How do you hold on to a surface that is greasy and charged at once? The site here belongs to a threonyl/alanyl tRNA synthetase SAD domain-containing protein from Bacteroidales. Its helices offer the oily side chains of M24 and L25, but arginines R23, R57 and R85 sit close by, with acidic E54 and D80 also in the site. Between them runs a loop, G26, C27 and G28, with little side chain to grip, and F46, P47 and Y106 add more nonpolar surface. A binder has to cover the grease without stranding the charges.

Here is the target chain: MGEKDYDPVMHTAEHLVNGTIARMLGCGRAFSTHIEKKKSKCDFRFPRNLTPEELERVEQTVNSQIAAKLGVRDELLSPDEAGARYSLERLPEGAESVRIVHIGDYDACPCIGSHVTNTAEIPPVSIISSDCTDGVLRVRFKFRKN

The binder is an antibody Fv, and we number each chain straight through from its first residue. This is the starting design, heavy chain and then light: VH: QVQLVQSGAEVKKPGSSVKVSCKASGGFDPGFSISWVRQAPGQGLEWMGWIGVPIGITNYAQKFQGRVIITADESSNTAYMELNSLKSEDTAVYYCAKLLSLAFPFGSGSNDDDSAIWGQGTMVTVSS VL: DIVLTQTPLSLPVSLGDQASISCRSSQSLLESDENSYFHWYLQKPGQSPKLLIYKARYRASGVPDRFSGSGSGTDFTLKISRVEAEDLGVYFCSQEGLPGRTTFGAGTKLELK

Predicted complex (target, then binder):
Amino acid sequence: MGEKDYDPVMHTAEHLVNGTIARMLGCGRAFSTHIEKKKSKCDFRFPRNLTPEELERVEQTVNSQIAAKLGVRDELLSPDEAGARYSLERLPEGAESVRIVHIGDYDACPCIGSHVTNTAEIPPVSIISSDCTDGVLRVRFKFRKN
Amino acid sequence: QVQLVQSGAEVKKPGSSVKVSCKASGGFDPGFSISWVRQAPGQGLEWMGWIGVPIGITNYAQKFQGRVIITADESSNTAYMELNSLKSEDTAVYYCAKLLSLAFPFGSGSNDDDSAIWGQGTMVTVSS
Amino acid sequence: DIVLTQTPLSLPVSLGDQASISCRSSQSLLESDENSYFHWYLQKPGQSPKLLIYKARYRASGVPDRFSGSGSGTDFTLKISRVEAEDLGVYFCSQEGLPGRTTFGAGTKLELK
């Protein structure tokens, strides 16, 4: 819980950013994430940096899902069921279930932290920057300031 | 269920170009992607390239780099593959497909995300 | 550049036989999540390919349980416990990697003796 004691709003925004990038680039979900109250970052396996225009399209797509007011729900699956559909990196030994967090029909992934119940609770996201070194694309984001 | 419906068969002369369309009849989810795969008569499957929408990022097989252009139109839910400088060995059935990918979250059974979706194929014949 | 090598290229069978098809990758396909993003397709004459097995071992929706997949890393196997007439056709292995890039094996024709 300590390292997963994220703000639910930023945690759910991270799912949207992560899932959107994975969809658009075909690169799989982030293998490393760092979620903080004001700024977050996700690391993806991808062979190049993104252009400013590409980052803008990611931001627009994330914000379109926020504006769509998608319901956020979870379900519990057995490890076998979850493994058929999702990437399962680290389960506690003897785990009986895997929690899957769904954002509408747009995104789904295993997660144990707190989330909002609807994307309407998320302020618009700003994609700050990205860089790519040795096949690792790092994308940084925050909430848009008023 | 999403279906991929491709444009009809074409007969082309060497040196010309062909542009094949691929429409998602149920619409695409945001962030969809499409691969193009061809199959010459009696031969195996050959991946040509891929497009990720809405960004429009493309990735092409080296063999086709410089001759293939893959595009998409979000408003019509249609992807296109254009192959230039046609030769007789480009005679093949051309498929569009939503293939499984590392990026694609396996999700609800309603999208049937654990299935690849293939168009019906478009025969392109290149002859003089 | 990943190469998938299928064996055999042709597999004559009688209905009811057990069949086994192999595919070897030139590089390990094992990802950090311990999955191999490796798949099997069946293409019947005049049809588009259809997914049979994904992530090496999971059956796609509607695929009978006589089909099973195994392997990880570099060596993969598709087995059919009892071949039926509807199983005849060409089987392709495939893998996927960075972004959208897909490789197919040359195919294995399952045909009647």

Everything I show you, structures and outcomes alike, comes from computation; nothing has been measured, and whether any of these designs really binds is unknown.

At the start, heavy P54 and I55 lie against M24, heavy E74 forms a salt bridge with R57, and light Y58 rests on G83 and A84. Each step mutates the running best, and only a predicted improvement replaces it.

The first step is heavy F106→I + light Y58→M. The variant shows much reduced predicted binding to the target, so the start remains the running best. Heavy F106 had been stacked against target R85, and light Y58 against G83 and A84. The model can't place either replacement with confidence. Both mutations remove an aromatic ring, which may cost contact surface, but the pair doesn't tell us which loss matters.

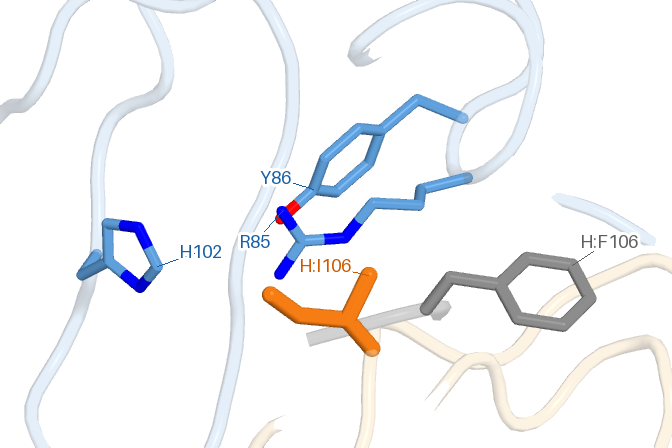
Heavy F106→I close up, with the old side chain in gray, the new one in orange and target residues R85, Y86 and H102 in blue. In every panel, a dashed line is a polar contact in that particular model; only those that persist from model to model count as bonds in the text.

Next comes heavy P30→L + heavy A103→R + light Y58→K. This variant is predicted to be strongly affinity-lowering, and the running best stays put. Heavy P30 had touched Y106 and made a backbone hydrogen bond to R23; heavy A103 had sat on G26. None of the three new residues gets a trustworthy placement. Heavy R103 brings bulk and positive charge to a small-residue loop near R23, a plausible problem, though any of the three could be responsible.

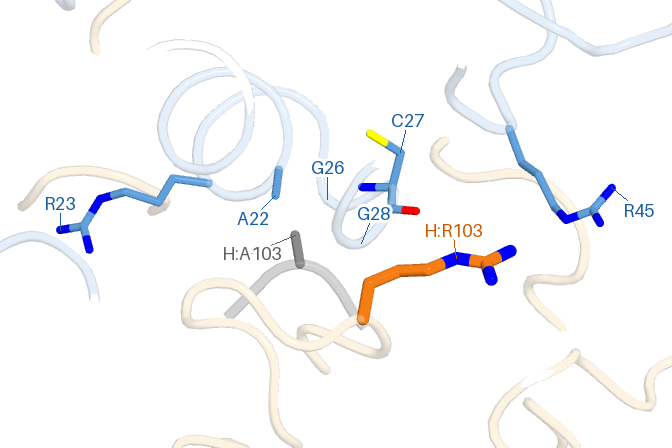
Heavy A103→R beside target residues A22, R23, G26, C27, G28 and R45.

The third step is heavy G31→R + heavy L102→M. The variant shows poorer predicted binding, a plain drop, and is set aside. Yet heavy R31 gains contacts: it lies against R23 and its side chain hydrogen-bonds to the backbone of D105. Heavy M102 does little, just grazing G26. Meanwhile the whole pose shifts and heavy F106 leaves R85. Placing one arginine against another may carry a charge penalty that the new hydrogen bond doesn't repay.

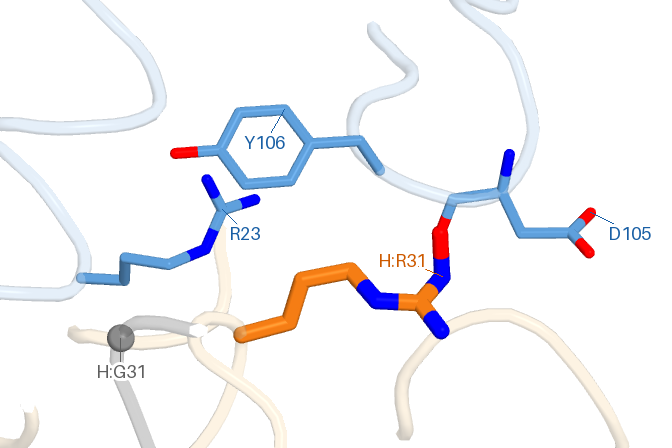
Heavy G31→R near target residues R23, D105 and Y106, with the old binder laid onto the new pose.

Now heavy F106→L + light Y58→R. Predicted binding to the target is much reduced, and the running best doesn't change. The starting contacts are the ones we met in the first step, heavy F106 on R85 and light Y58 on G83 and A84, and again neither new side chain is placed reliably. Light R58 swaps an aromatic ring for a charged chain, which may suit the small surface of G83 and A84 less well. Still, the two mutations arrive together.

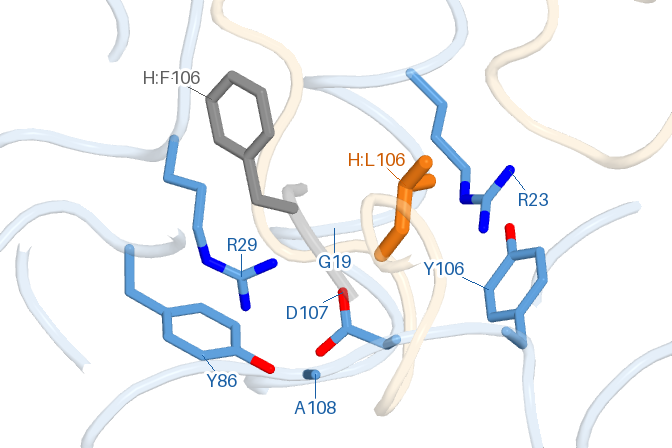
Heavy F106→L, the variant laid onto the earlier design's pose, with target residues G19, R23, R29, Y86, Y106, D107 and A108.

The fifth step is heavy P30→E + light K55→Y. The model rates it strongly affinity-lowering, so we keep the running best. Light K55 had used its side chain to hydrogen-bond to the backbone of G83, and tyrosine gives up that flexible, charged amine. Heavy E30 might have been expected to like nearby R23, but no dependable pose supports that. The contacts can't divide the blame.

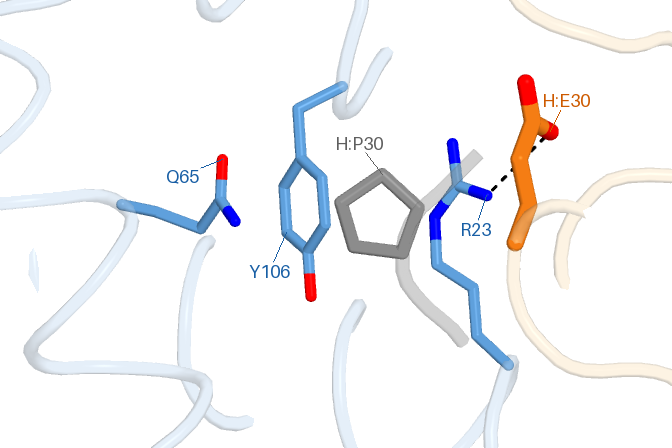
Heavy P30→E with target residues R23, Q65 and Y106.

Then heavy A103→W + light P99→H. The variant shows essentially unchanged predicted binding, and it isn't carried forward. Heavy W103 loses the contact with G26 and only brushes G28 and R29. Light H99 reaches C27 and F46 and pairs backbone to backbone with G26. Elsewhere heavy F104 moves onto G26, while heavy F106 loses R85. Gains and losses may roughly cancel.

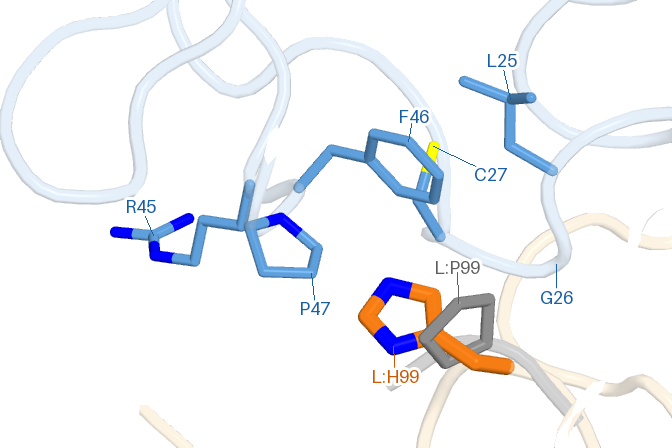
Light P99→H among target residues L25, G26, C27, R45, F46 and P47.

Step seven is heavy F106→I + heavy G109→S. Predicted binding to the target is about unchanged, and the running best stands. Heavy I106 trades the ring's contact with R85 for a backbone-to-backbone hydrogen bond with the same residue, which may offset the lost ring. Heavy S109, like the glycine before it, has no lasting contact. So isoleucine at 106 can be tolerated, at least in this company, and that makes light Y58→M a stronger suspect in the first step, though not a proven one.

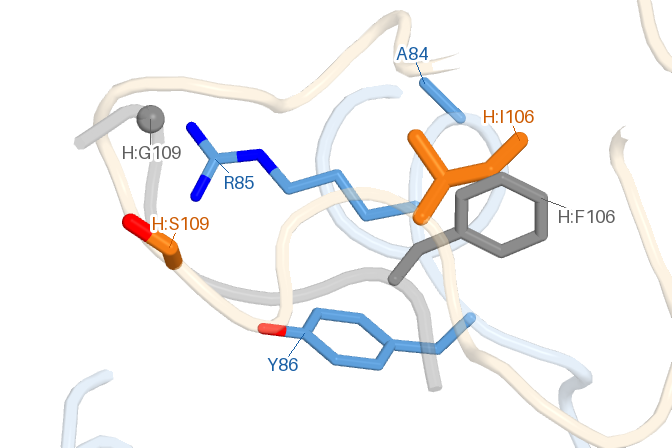
Heavy F106→I + heavy G109→S, with target residues A84, R85 and Y86.

Next, heavy A103→T + light D33→S. This one is predicted to be affinity-preserving, and the running best is retained. Heavy T103 spreads from G26 onto C27 and G28, a modest gain from a slightly larger side chain. Light S33 gives up the hydrogen bond that D33 made to S87. One small gain may be balancing one small loss.

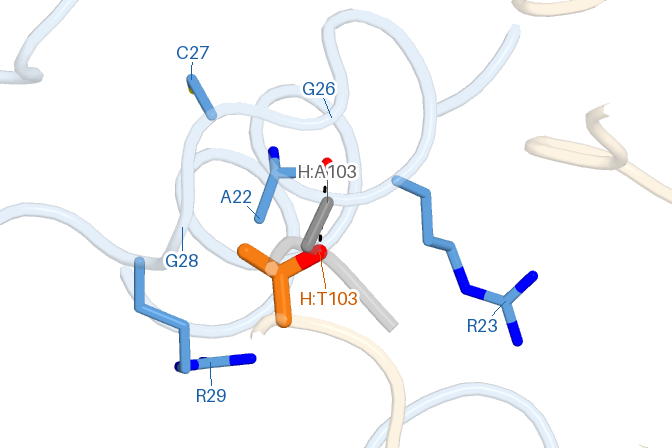
Heavy A103→T over target residues A22, R23, G26, C27, G28 and R29.

Now heavy P54→A + heavy I55→F + heavy D113→Y. The variant shows better predicted binding and becomes the running best. Heavy F55 covers M24, L25, E54 and R57, where isoleucine touched only M24 and E54. Heavy A54 keeps its contact with M24 and its backbone hydrogen bond to R57. Heavy Y113 has no steady contact here. The broad aromatic face of F55 is the likeliest source of the gain, but the three mutations aren't separated.

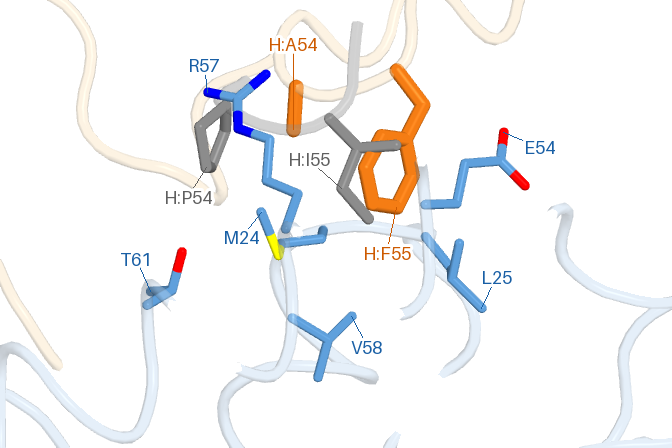
Heavy I55→F + heavy P54→A against target residues M24, L25, E54, R57, V58 and T61.

On that new background we try heavy P30→K + heavy F55→D + light K55→Y. Predicted binding is much reduced, and the mutations are dropped. The model loses confidence in all three positions. Heavy D55 would put a negative charge where a ring had covered M24 and L25, with acidic E54 alongside, so both polarity and charge may work against it. Light K55→Y is here again too, so the blame remains shared.

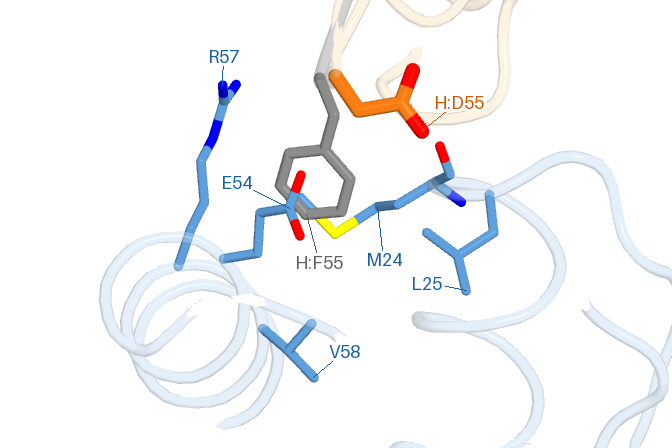
Heavy F55→D, the variant laid onto the earlier design's pose, with target residues M24, L25, E54, R57 and V58.

The next step is heavy S110→E + light P99→L. It is predicted to be affinity-enhancing, and it becomes the running best. Light P99 had only skimmed G26; L99 settles onto F46 and P47, a natural match of nonpolar surfaces. Heavy E110 finds no stable partner, and light D33 loses its hydrogen bond to S87. The leucine is the visible gain, though not an isolated one.

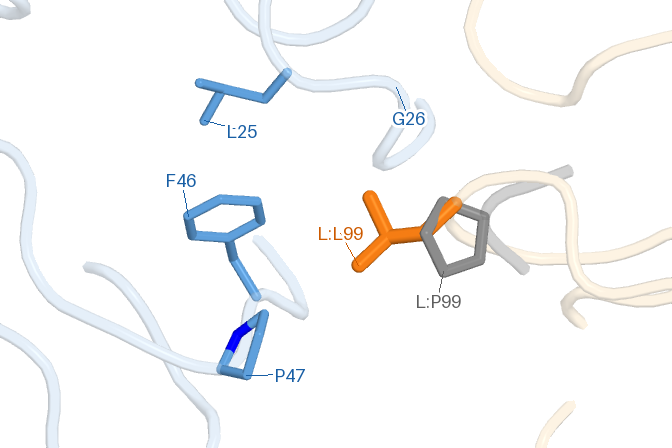
Light P99→L with target residues L25, G26, F46 and P47.

Then heavy P30→I + heavy F104→Q. The variant shows better predicted binding, and we carry it forward as the running best. Heavy I30 now rests on R23, M24 and Y106, where proline made only slight contact with R23 and M24. Heavy Q104 lets go of R23, but neighboring heavy P105 takes up that contact. Greater nonpolar coverage at position 30 may help, although leucine there didn't rescue its own, different combination.

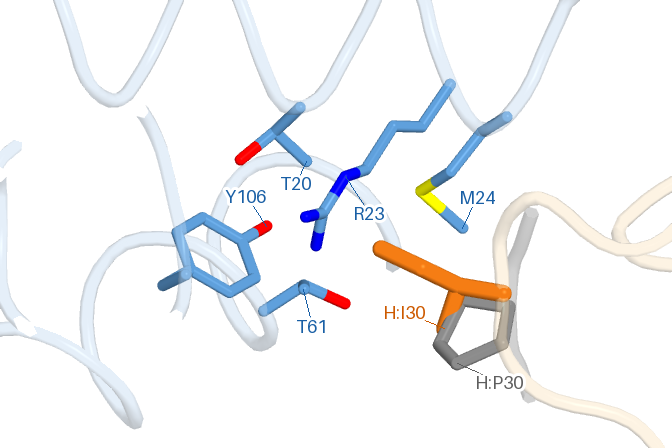
Heavy P30→I near target residues T20, R23, M24, T61 and Y106.

Next is heavy S108→N + heavy Y113→L. Predicted binding to the target is about unchanged, so the running best stays. Heavy N108 makes only light, scattered contacts around R23, Y86, D107 and A108. At 113, tyrosine now lies on R85, and leucine does the same. Keeping that contact may be why little changes.

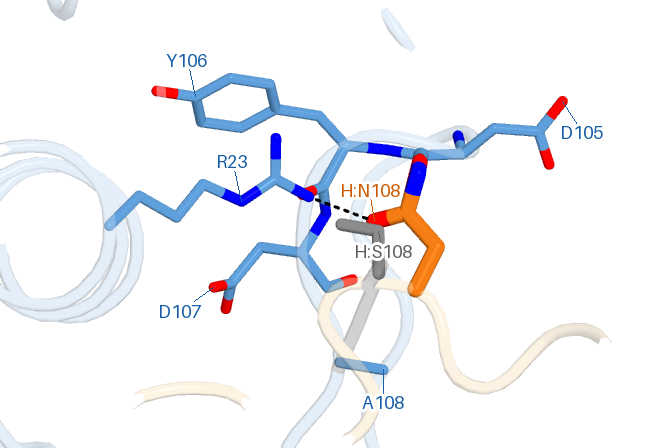
Heavy S108→N with target residues R23, D105, Y106, D107 and A108.

Now heavy F55→N + light Y54→Q + light L98→V. The model calls this strongly affinity-lowering, and the running best is kept. Heavy N55 holds only M24, losing L25, E54, R57 and V58. Light Q54 loses the hydrogen bond to the backbone of A84, and light V98 loses C27. The pose shifts, and heavy I30 and A54 both come off M24. Smaller, more polar N55 probably covers the greasy patch poorly, but all three mutations give something up.

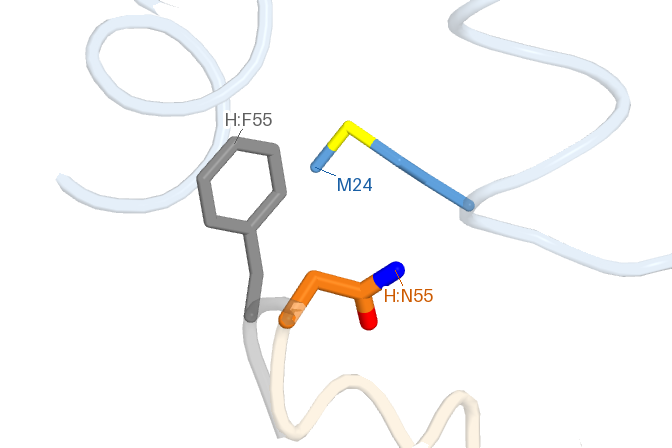
Heavy F55→N and target residue M24, with the old binder laid onto the new pose.

So the overall best is the design from the heavy P30→I + heavy F104→Q step, predicted to be far better than the start: VH: QVQLVQSGAEVKKPGSSVKVSCKASGGFDIGFSISWVRQAPGQGLEWMGWIGVAFGITNYAQKFQGRVIITADESSNTAYMELNSLKSEDTAVYYCAKLLSLAQPFGSGENDYDSAIWGQGTMVTVSS VL: DIVLTQTPLSLPVSLGDQASISCRSSQSLLESDENSYFHWYLQKPGQSPKLLIYKARYRASGVPDRFSGSGSGTDFTLKISRVEAEDLGVYFCSQEGLLGRTTFGAGTKLELK

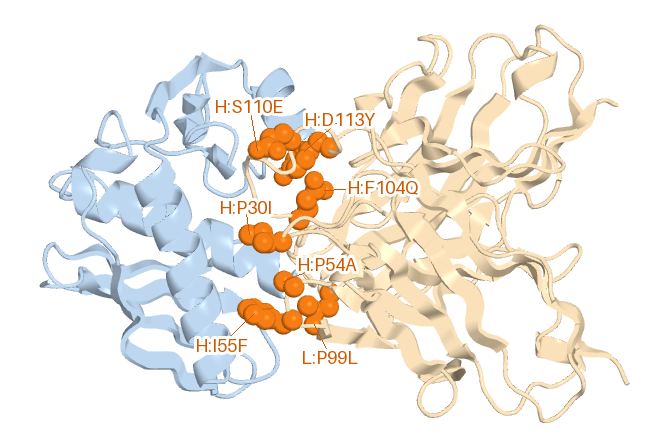
The whole final complex, target in pale blue and binder in pale orange, with side chains that differ from the start as orange spheres.

What does this target want from a binder? The predictions favor a broad nonpolar side chain at heavy 55, over M24 and L25. Phenylalanine arrives with an improvement, while aspartate and asparagine both appear in large losses. At heavy 30, isoleucine looks promising over R23, M24 and Y106; the glutamate, lysine and leucine combinations all fail badly, so being nonpolar isn't enough to guarantee success.

On the light side, the predictions favor leucine at 99, against F46 and P47, with histidine tolerated. They also favor keeping Y58 and K55: every combination that replaces either one drops sharply, though never as a single mutation. Y54 and L98 deserve similar caution on thinner evidence.

Heavy 103 accepts threonine or tryptophan without clear benefit, while arginine appears only in a failing set. Heavy 106 is ambiguous, since isoleucine fails in one pairing and holds level in another. Heavy 113 can be tyrosine or leucine against R85.

Two salt bridges, heavy E74 with target R57 and light R57 with target D80, make sense by charge and seem worth keeping, but no step tests them. And light E34 sits near target E89, like charge facing like, an untested spot to examine next. Above all, avoid putting polar or charged groups over the M24 patch, and be wary of adding positive charge beside R23.